# Tuning a minibinder against a Roadblock/LC7 domain protein

A phenylalanine sits on a loop of the Roadblock/LC7 domain protein from Teredinibacter turnerae, the only aromatic residue in a site otherwise rich in alanines, serines and acidic side chains. Here we follow a 67-residue minibinder that lays two helices across that site.

Target sequence: MKKIASDLIPIVEEHCKQLLQETSGVFTVVLATADGFDIASASIRGTDPAKIAAMSSSMMSICAAAADETHLGSTNGMTITSDKGLLYSTYIEINGLNYILCVIADSSVIQAQVIYRCNDLSKRLKFL

Starting binder: SNNPPPGTPAGRAQASFRRFLLKARKRLRGLRRRILRAIREEGPNHSPRAALEHAEAALRIVNSLLS

Predicted starting complex, target first:
Amino acid sequence: MKKIASDLIPIVEEHCKQLLQETSGVFTVVLATADGFDIASASIRGTDPAKIAAMSSSMMSICAAAADETHLGSTNGMTITSDKGLLYSTYIEINGLNYILCVIADSSVIQAQVIYRCNDLSKRLKFL
Amino acid sequence: SNNPPPGTPAGRAQASFRRFLLKARKRLRGLRRRILRAIREEGPNHSPRAALEHAEAALRIVNSLLS
């Protein structure tokens, strides 16, 4: 299992903070392993990143089952849209391993900007 | 039983939902197994406990819907 080196975690956390700061409406960013272990996070609300990581991992597994049942192929991510905001989770690749990037935002957010910023973060972390 | 007859639109929808639930259960059981292995290898901490709790909660819901 290729893990992000512990001395690189502050760098990853700074990238999470940048995504939070650059995307209007976003109030929580969590990076987790595919198995739901939180790696790094940034939040302007008192969010528990371990809870978000765990929930995203289980939900992504369920989404994969739904994608398989409906013949959509591999699951890239999921979006929860609600009256108070959205949650966007996507797989990103870091040094050849898949991680889950989860972003939570209020209703003012532009979803296309969340997707764009998550892709940008993924590119910045790809060869960490 | 409350099962709609096979071959009807409602019966086909129920069969599809059951197949989805079985696939979800398989994936969640795999996830739980990997979490338990990680706990054994690296010791318990907040992240592995939360991941285990959510995976098990999801499994309880899926199992209830399958019963």
């Amino acid at each position: 299992m290729k893990k992000i080196a512990s001395d690189l975690i502050p760098i990853v956390e700074e990238h999470c903070k940048q995504l939070l700061q650059e995307t209007s409406g976003v109030f929580t960013v969590v990076l987790a392993t595919a198995d739901g272990f939180d790696i790094a996070s940034a939040s302007i609300r008192g969010t528990d990143p371990a809870k978000i990581a765990a929930m995203s991992s289980s939900m992504m597994s369920i989404c994969a089952a739904a994608a398989d049942e409906t013949h959509l192929g591999s699951t890239n991510g999921m979006t929860i849209t609600s009256d108070k905001g959205l949650l966007y989770s996507t797989y990103i690749e870091i040094n050849g391993l898949n991680y889950i990037l989860c972003v939570i935002a209020d209703s003012s957010v532009i979803q296309a900007q969340v997707i764009y910023r998550c892709n940008d973060l993924s590119k910045r972390l790809k060869f960490l | 039983s409350n099962n709609p007859p096979p071959g009807t639109p409602a019966g086909r929808a129920q069969a599809s939902f059951r197949r989805f639930l079985l696939k979800a259960r398989k994936r969640l059981r795999g996830l739980r197994r990997r979490i338990l292995r990680a706990i054994r290898e690296e010791g318990p901490n907040h992240s592995p406990r939360a991941a285990l709790e959510h995976a098990e909660a999801a499994l309880r819901i899926v199992n209830s819907l399958l019963s």

The phenylalanine is Phe37, and it shares its loop with Asp35 and Asp38. The site also includes a helical stretch of the target running from Ala50 to Glu69. Each step makes one mutation in the parent, meaning the best design so far, and compares the two. All structures and binding effects described here are computational predictions that only experiments could confirm.

## Step 1: S16A

Ser16, on the binder's first helix, makes a hydrogen bond to the target's Glu69. With alanine there, the design ranks about level with the parent, which stays. Ala16 only grazes Glu69, suggesting that the bond contributes little.

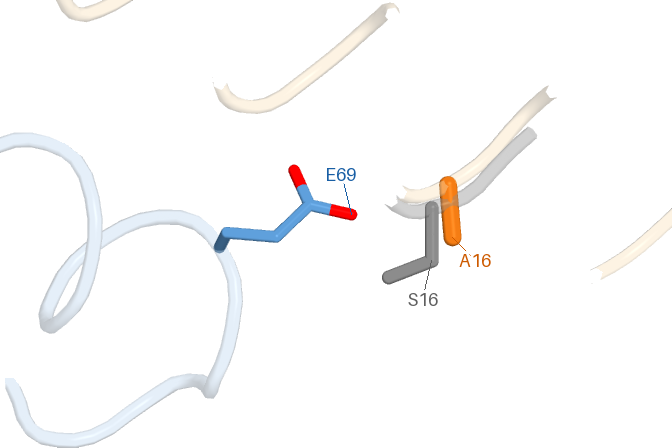
S16A beside target Glu69, with the old side chain in gray, the new one in orange and the target residue in blue. Throughout, dashed lines are the polar contacts of just the one model drawn; the discussion ignores those that don't recur across predictions.

## Step 2: P48K

On the binder's second helix, Pro48 rests against target Phe37. Swapping in lysine ranks higher, and this design becomes the parent. Lys48 keeps the contact with the ring, while binder Ala51 loses touch with target Gly36. The contacts don't explain the gain, though a flexible, positive side chain may suit the acidic loop.

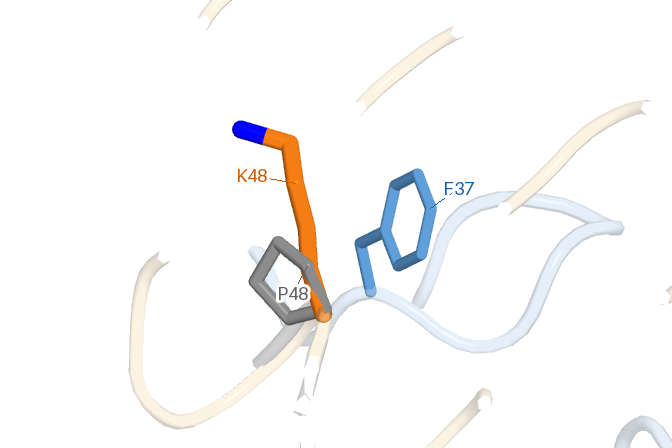
P48K next to target Phe37.

## Step 3: F20D

The binder's Phe20 lies across Ile62, Ala65, Ala66 and Glu69 of the target. The aspartate variant ranks far lower and is dropped. It cannot be placed on the target with confidence, probably because a short, charged side chain is a poor substitute for a ring covering a mostly nonpolar patch.

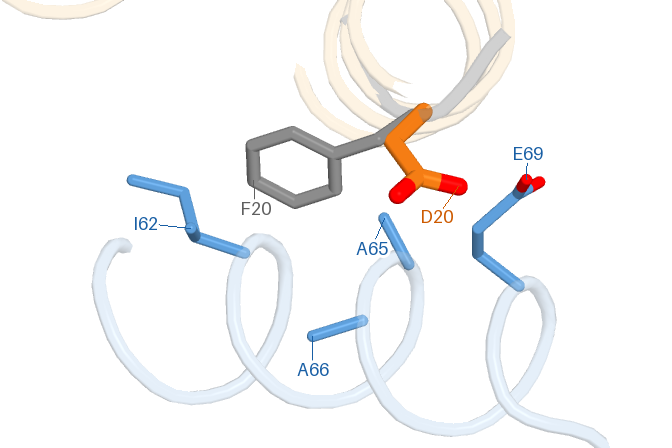
F20D laid onto the parent's pose, with target Ile62, Ala65, Ala66 and Glu69.

## Step 4: L31V

In the parent, Leu31 reaches from the first helix to target Asp35 and Ser58. Shortening it to valine ranks lower, so leucine stays. Val31 merely brushes Asp35, Ser57 and Ser61. Binder Leu28 also loses target Ile62, and binder Ala55 loses its backbone hydrogen bond to Ser58. Valine seems too short to keep this region seated.

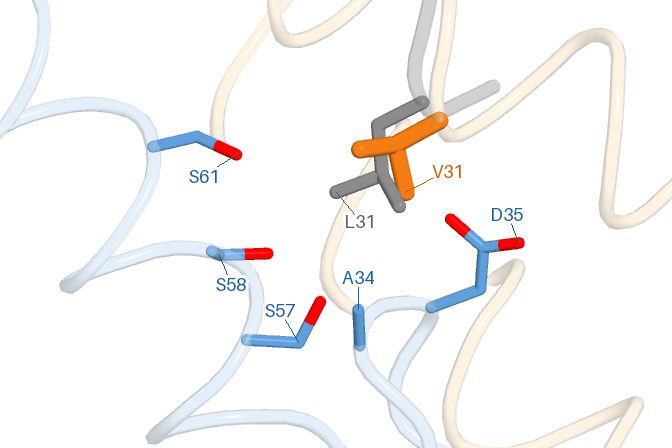
L31V among target Ala34, Asp35, Ser57, Ser58 and Ser61.

## Step 5: S16A

This mutation returns in a parent that carries Lys48, where binder Ser16 hardly reaches target Glu69. The result ranks far higher and is carried forward. Ala16 is just as marginal a contact, but on the other helix, binder His46 now nestles against target Asp48.

Alanine favors a helix more than serine does, and there is now no hydrogen bond to give up. That may help, though the contacts don't account for so large a gain. The same mutation can fare differently in different parents.

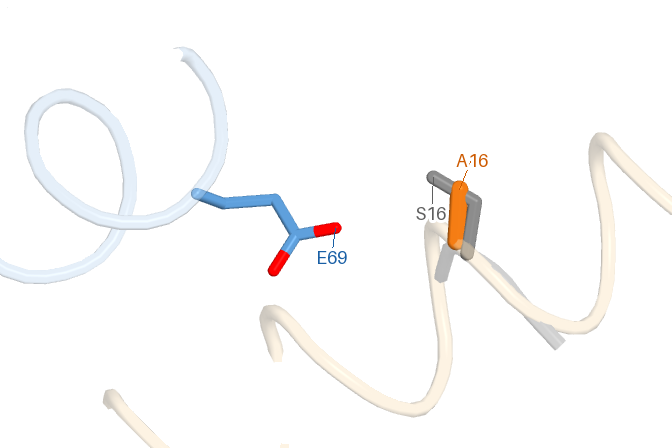
S16A near target Glu69.

## Step 6: L28M

Leu28, on the binder's first helix, touches target Ser58 and Ile62. Methionine here ranks lower and is not kept. It reaches both of the same residues, but binder Leu31 loses its contact with Ser58, so the longer side chain may disturb its neighbor's fit.

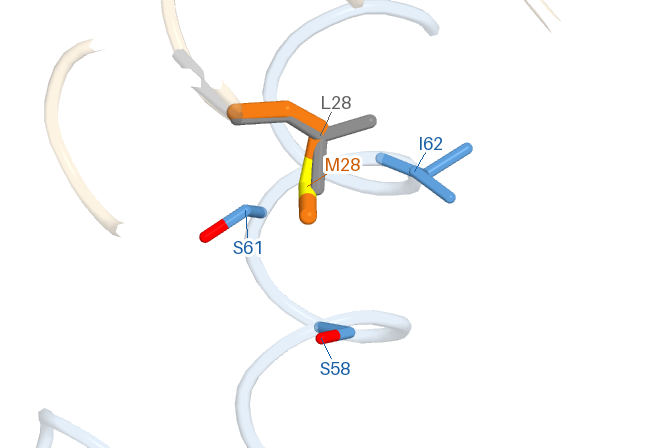
L28M with target Ser58, Ser61 and Ile62.

## Step 7: L31M

Binder Leu31, lying against target Asp35 and Ser58, now becomes methionine. The design ranks lower, leaving the parent unchanged. Met31 keeps both contacts and even adds Ser57. Taken with the valine result, this suggests that leucine's particular shape matters more than reach alone.

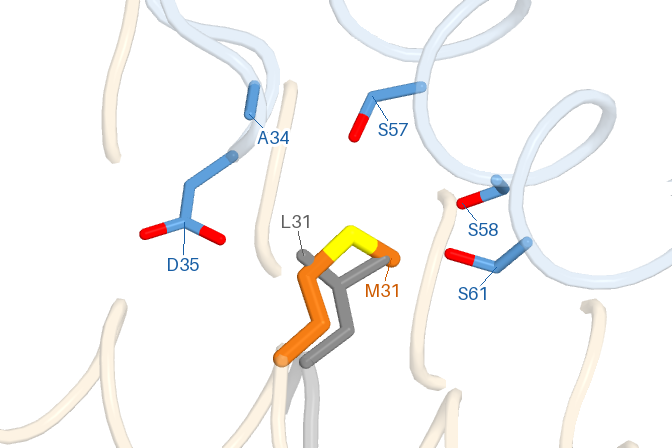
L31M among target Ala34, Asp35, Ser57, Ser58 and Ser61.

## Step 8: H54S

His54, on the binder's second helix, leans on the target's Ala54 and Met55. Replacing it with serine ranks higher and gives a new parent. Ser54 lets go of Met55 but still touches target Ala54, and it forms hydrogen bonds to that residue's backbone and to Ser58. A small hydroxyl group probably suits this spot because it can reach polar atoms close to the target helix.

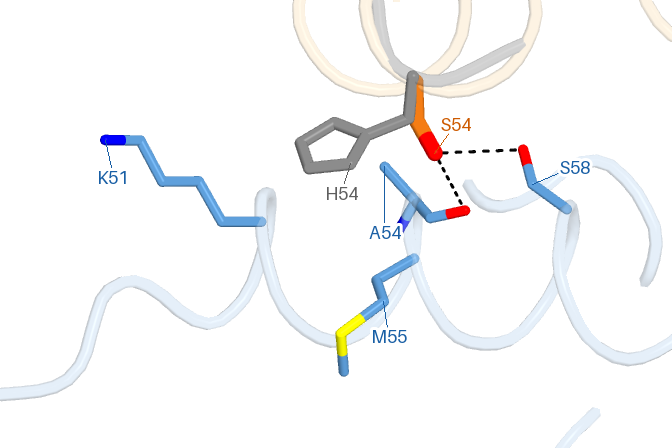
H54S facing target Lys51, Ala54, Met55 and Ser58.

## Step 9: R34I

Arg34, on the binder's first helix, lies against target Asp35 and forms a salt bridge with it. With isoleucine instead, the design ranks lower and is set aside. Ile34 still touches Asp35 but cannot pair with its charge, and the bridge from binder Glu42 to target Lys3 also disappears. Leaving Asp35 without its partner is the likely cost.

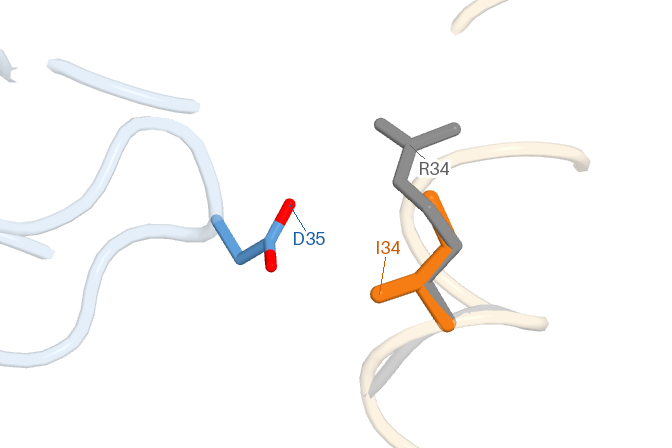
R34I beside target Asp35.

## Step 10: A38D

One turn along, binder Ala38 sits against target Phe37. Aspartate at this position ranks lower, so alanine remains. The new side chain still meets the ring, but it brings a negative charge to a nonpolar surface on an already acidic loop, which is probably unfavorable.

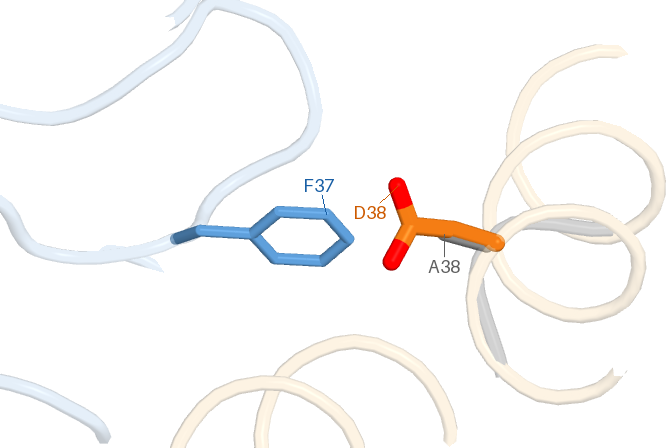
A38D next to target Phe37.

## Step 11: I35F

The binder's Ile35 also contacts target Phe37 from the first helix. Changing it to phenylalanine ranks far lower, and the parent stands. No reliable binding arrangement is predicted for the variant. Two aromatic rings can pair well, but here there may be no room for the second.

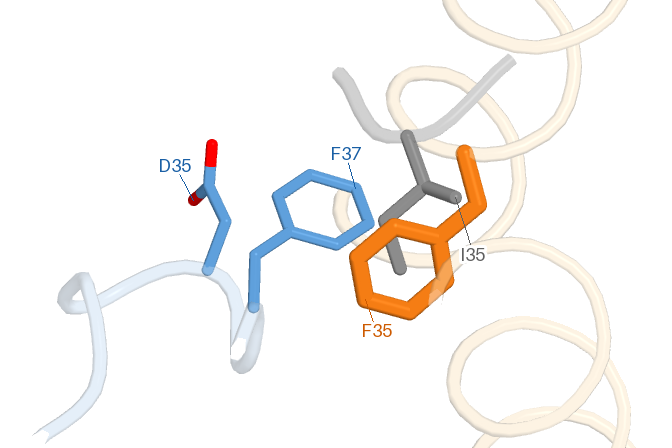
I35F with target Asp35 and Phe37.

## Step 12: S47V

Ser47, on the binder's second helix, touches target Phe37 and hydrogen-bonds to Asp38. The valine variant ranks far lower and is discarded. Val47 keeps the ring contact but has no hydroxyl for Asp38, and binder His46 loses its hydrogen bond to target Asp48 as well. These polar links appear to anchor this end of the helix.

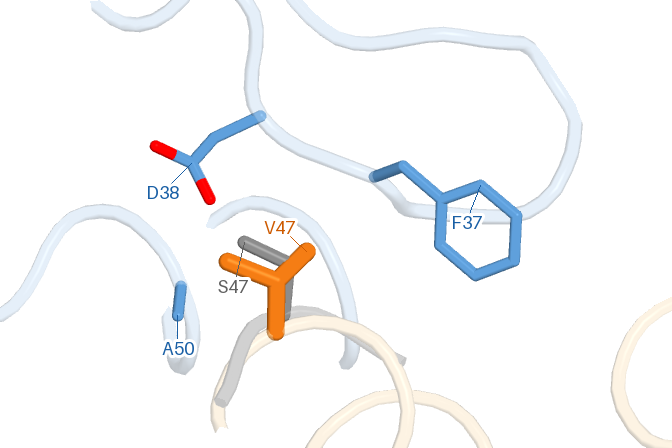
S47V with target Phe37, Asp38 and Ala50.

## Step 13: R27K

From the binder's first helix, Arg27 stretches over target Ser61, Ala64 and Ala65. Lysine leaves the ranking about where it was, so the parent keeps arginine. Lys27 covers the same residues and gains a salt bridge to target Asp68, while binder Lys23 loses its own bridge to that residue. The two changes plausibly cancel.

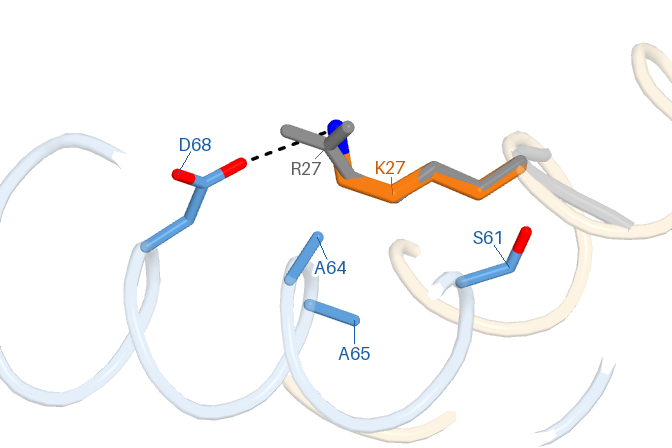
R27K over target Ser61, Ala64, Ala65 and Asp68.

## Step 14: K48V

Binder Lys48, in contact with target Phe37, is changed to valine. This ranks lower, and lysine is retained. Val48 touches the ring too, as proline did, so contact alone doesn't separate the three. Lysine's length or charge may be what sets it apart.

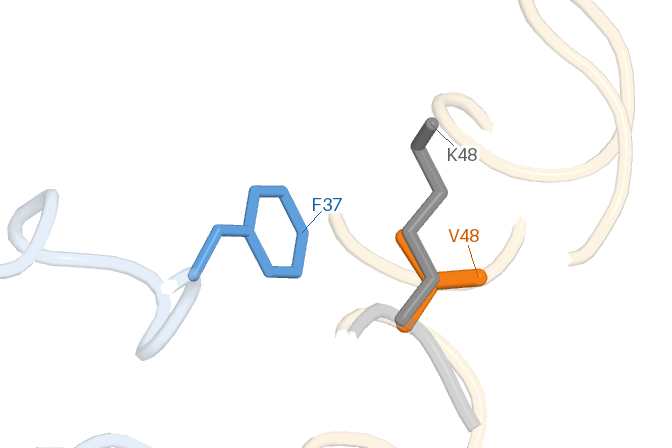
K48V beside target Phe37.

## Step 15: E42R

Glu42, on the binder's first helix, forms a salt bridge with target Lys3. Reversing the charge with arginine ranks about the same, and the mutation is not adopted. Arg42 now puts a positive charge near Lys3 with no clear penalty, which suggests that this pairing matters little, perhaps because water screens it.

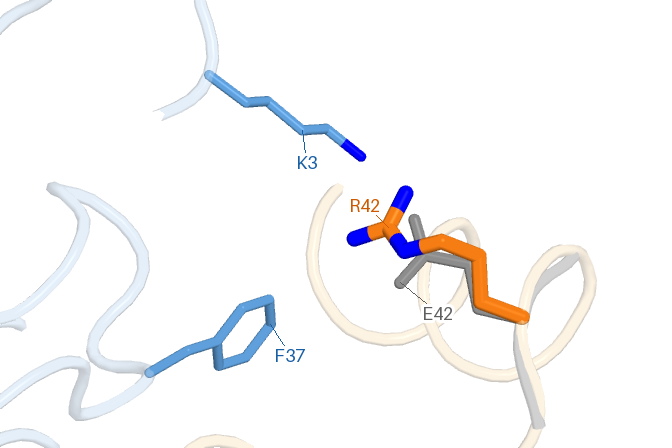
E42R with target Lys3 and Phe37.

## Step 16: A51L

Ala51, on the binder's second helix, tucks against target Phe37. Enlarged to leucine, it gives a design that ranks far lower and is dropped. Leu51 touches target Gly36 and Ala54 as well as Phe37, but binder Ile35 loses the ring. The extra bulk probably wedges apart a close fit.

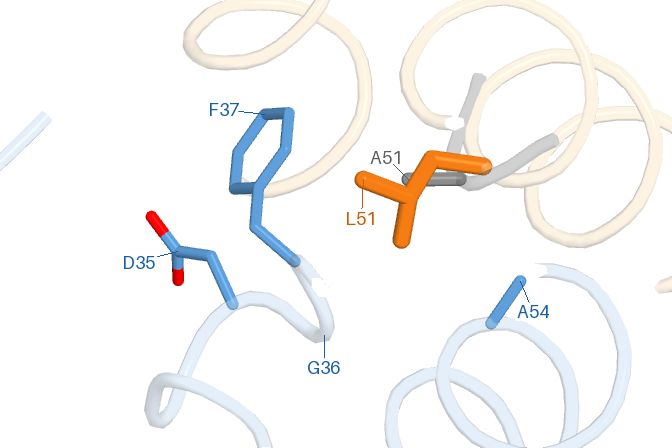
A51L among target Asp35, Gly36, Phe37 and Ala54.

## S16A, P48K and H54S together

The best design is the one from step 8, carrying S16A, P48K and H54S. It ranks far higher than the starting binder, and its interface is predicted with confidence.

Final binder: SNNPPPGTPAGRAQAAFRRFLLKARKRLRGLRRRILRAIREEGPNHSKRAALESAEAALRIVNSLLS

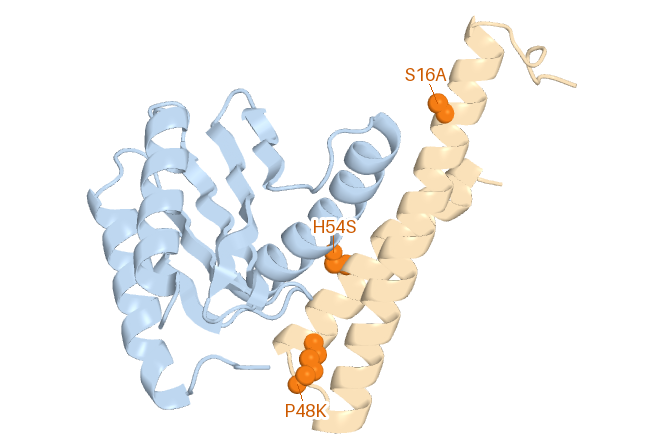
The final complex, with the target in pale blue, the binder in pale orange and the side chains from S16A, P48K and H54S as orange spheres.

## What this target wants from a binder

The predictions favor a snug enclosure of target Phe37, built from binder Ile35, Ala38, Ser47, Lys48 and Ala51. Position 35 does better aliphatic than aromatic, 38 uncharged and 51 small, while 48 prefers lysine to proline or valine.

They also favor well-placed polar partners: binder Arg34 for target Asp35, the hydroxyl of binder Ser47 for target Asp38, and binder Ser54 for target Ser58 and the Ala54 backbone. Along the target helix, the preference is for the binder's Phe20 over the patch around Ile62 and Ala65, with leucines at 28 and 31. Alanine is favored at binder position 16, at least alongside Lys48. There is more freedom at 27, which accepts lysine or arginine, and at 42, which tolerates a reversed charge.

The changes to avoid in the binder are negative charge at 20 or 38, added bulk at 35 or 51, nonpolar replacements at 34 or 47, and reshaping the leucines at 28 and 31. Touching more of the target, as Met31 and Leu51 do, is no guarantee of better predicted binding.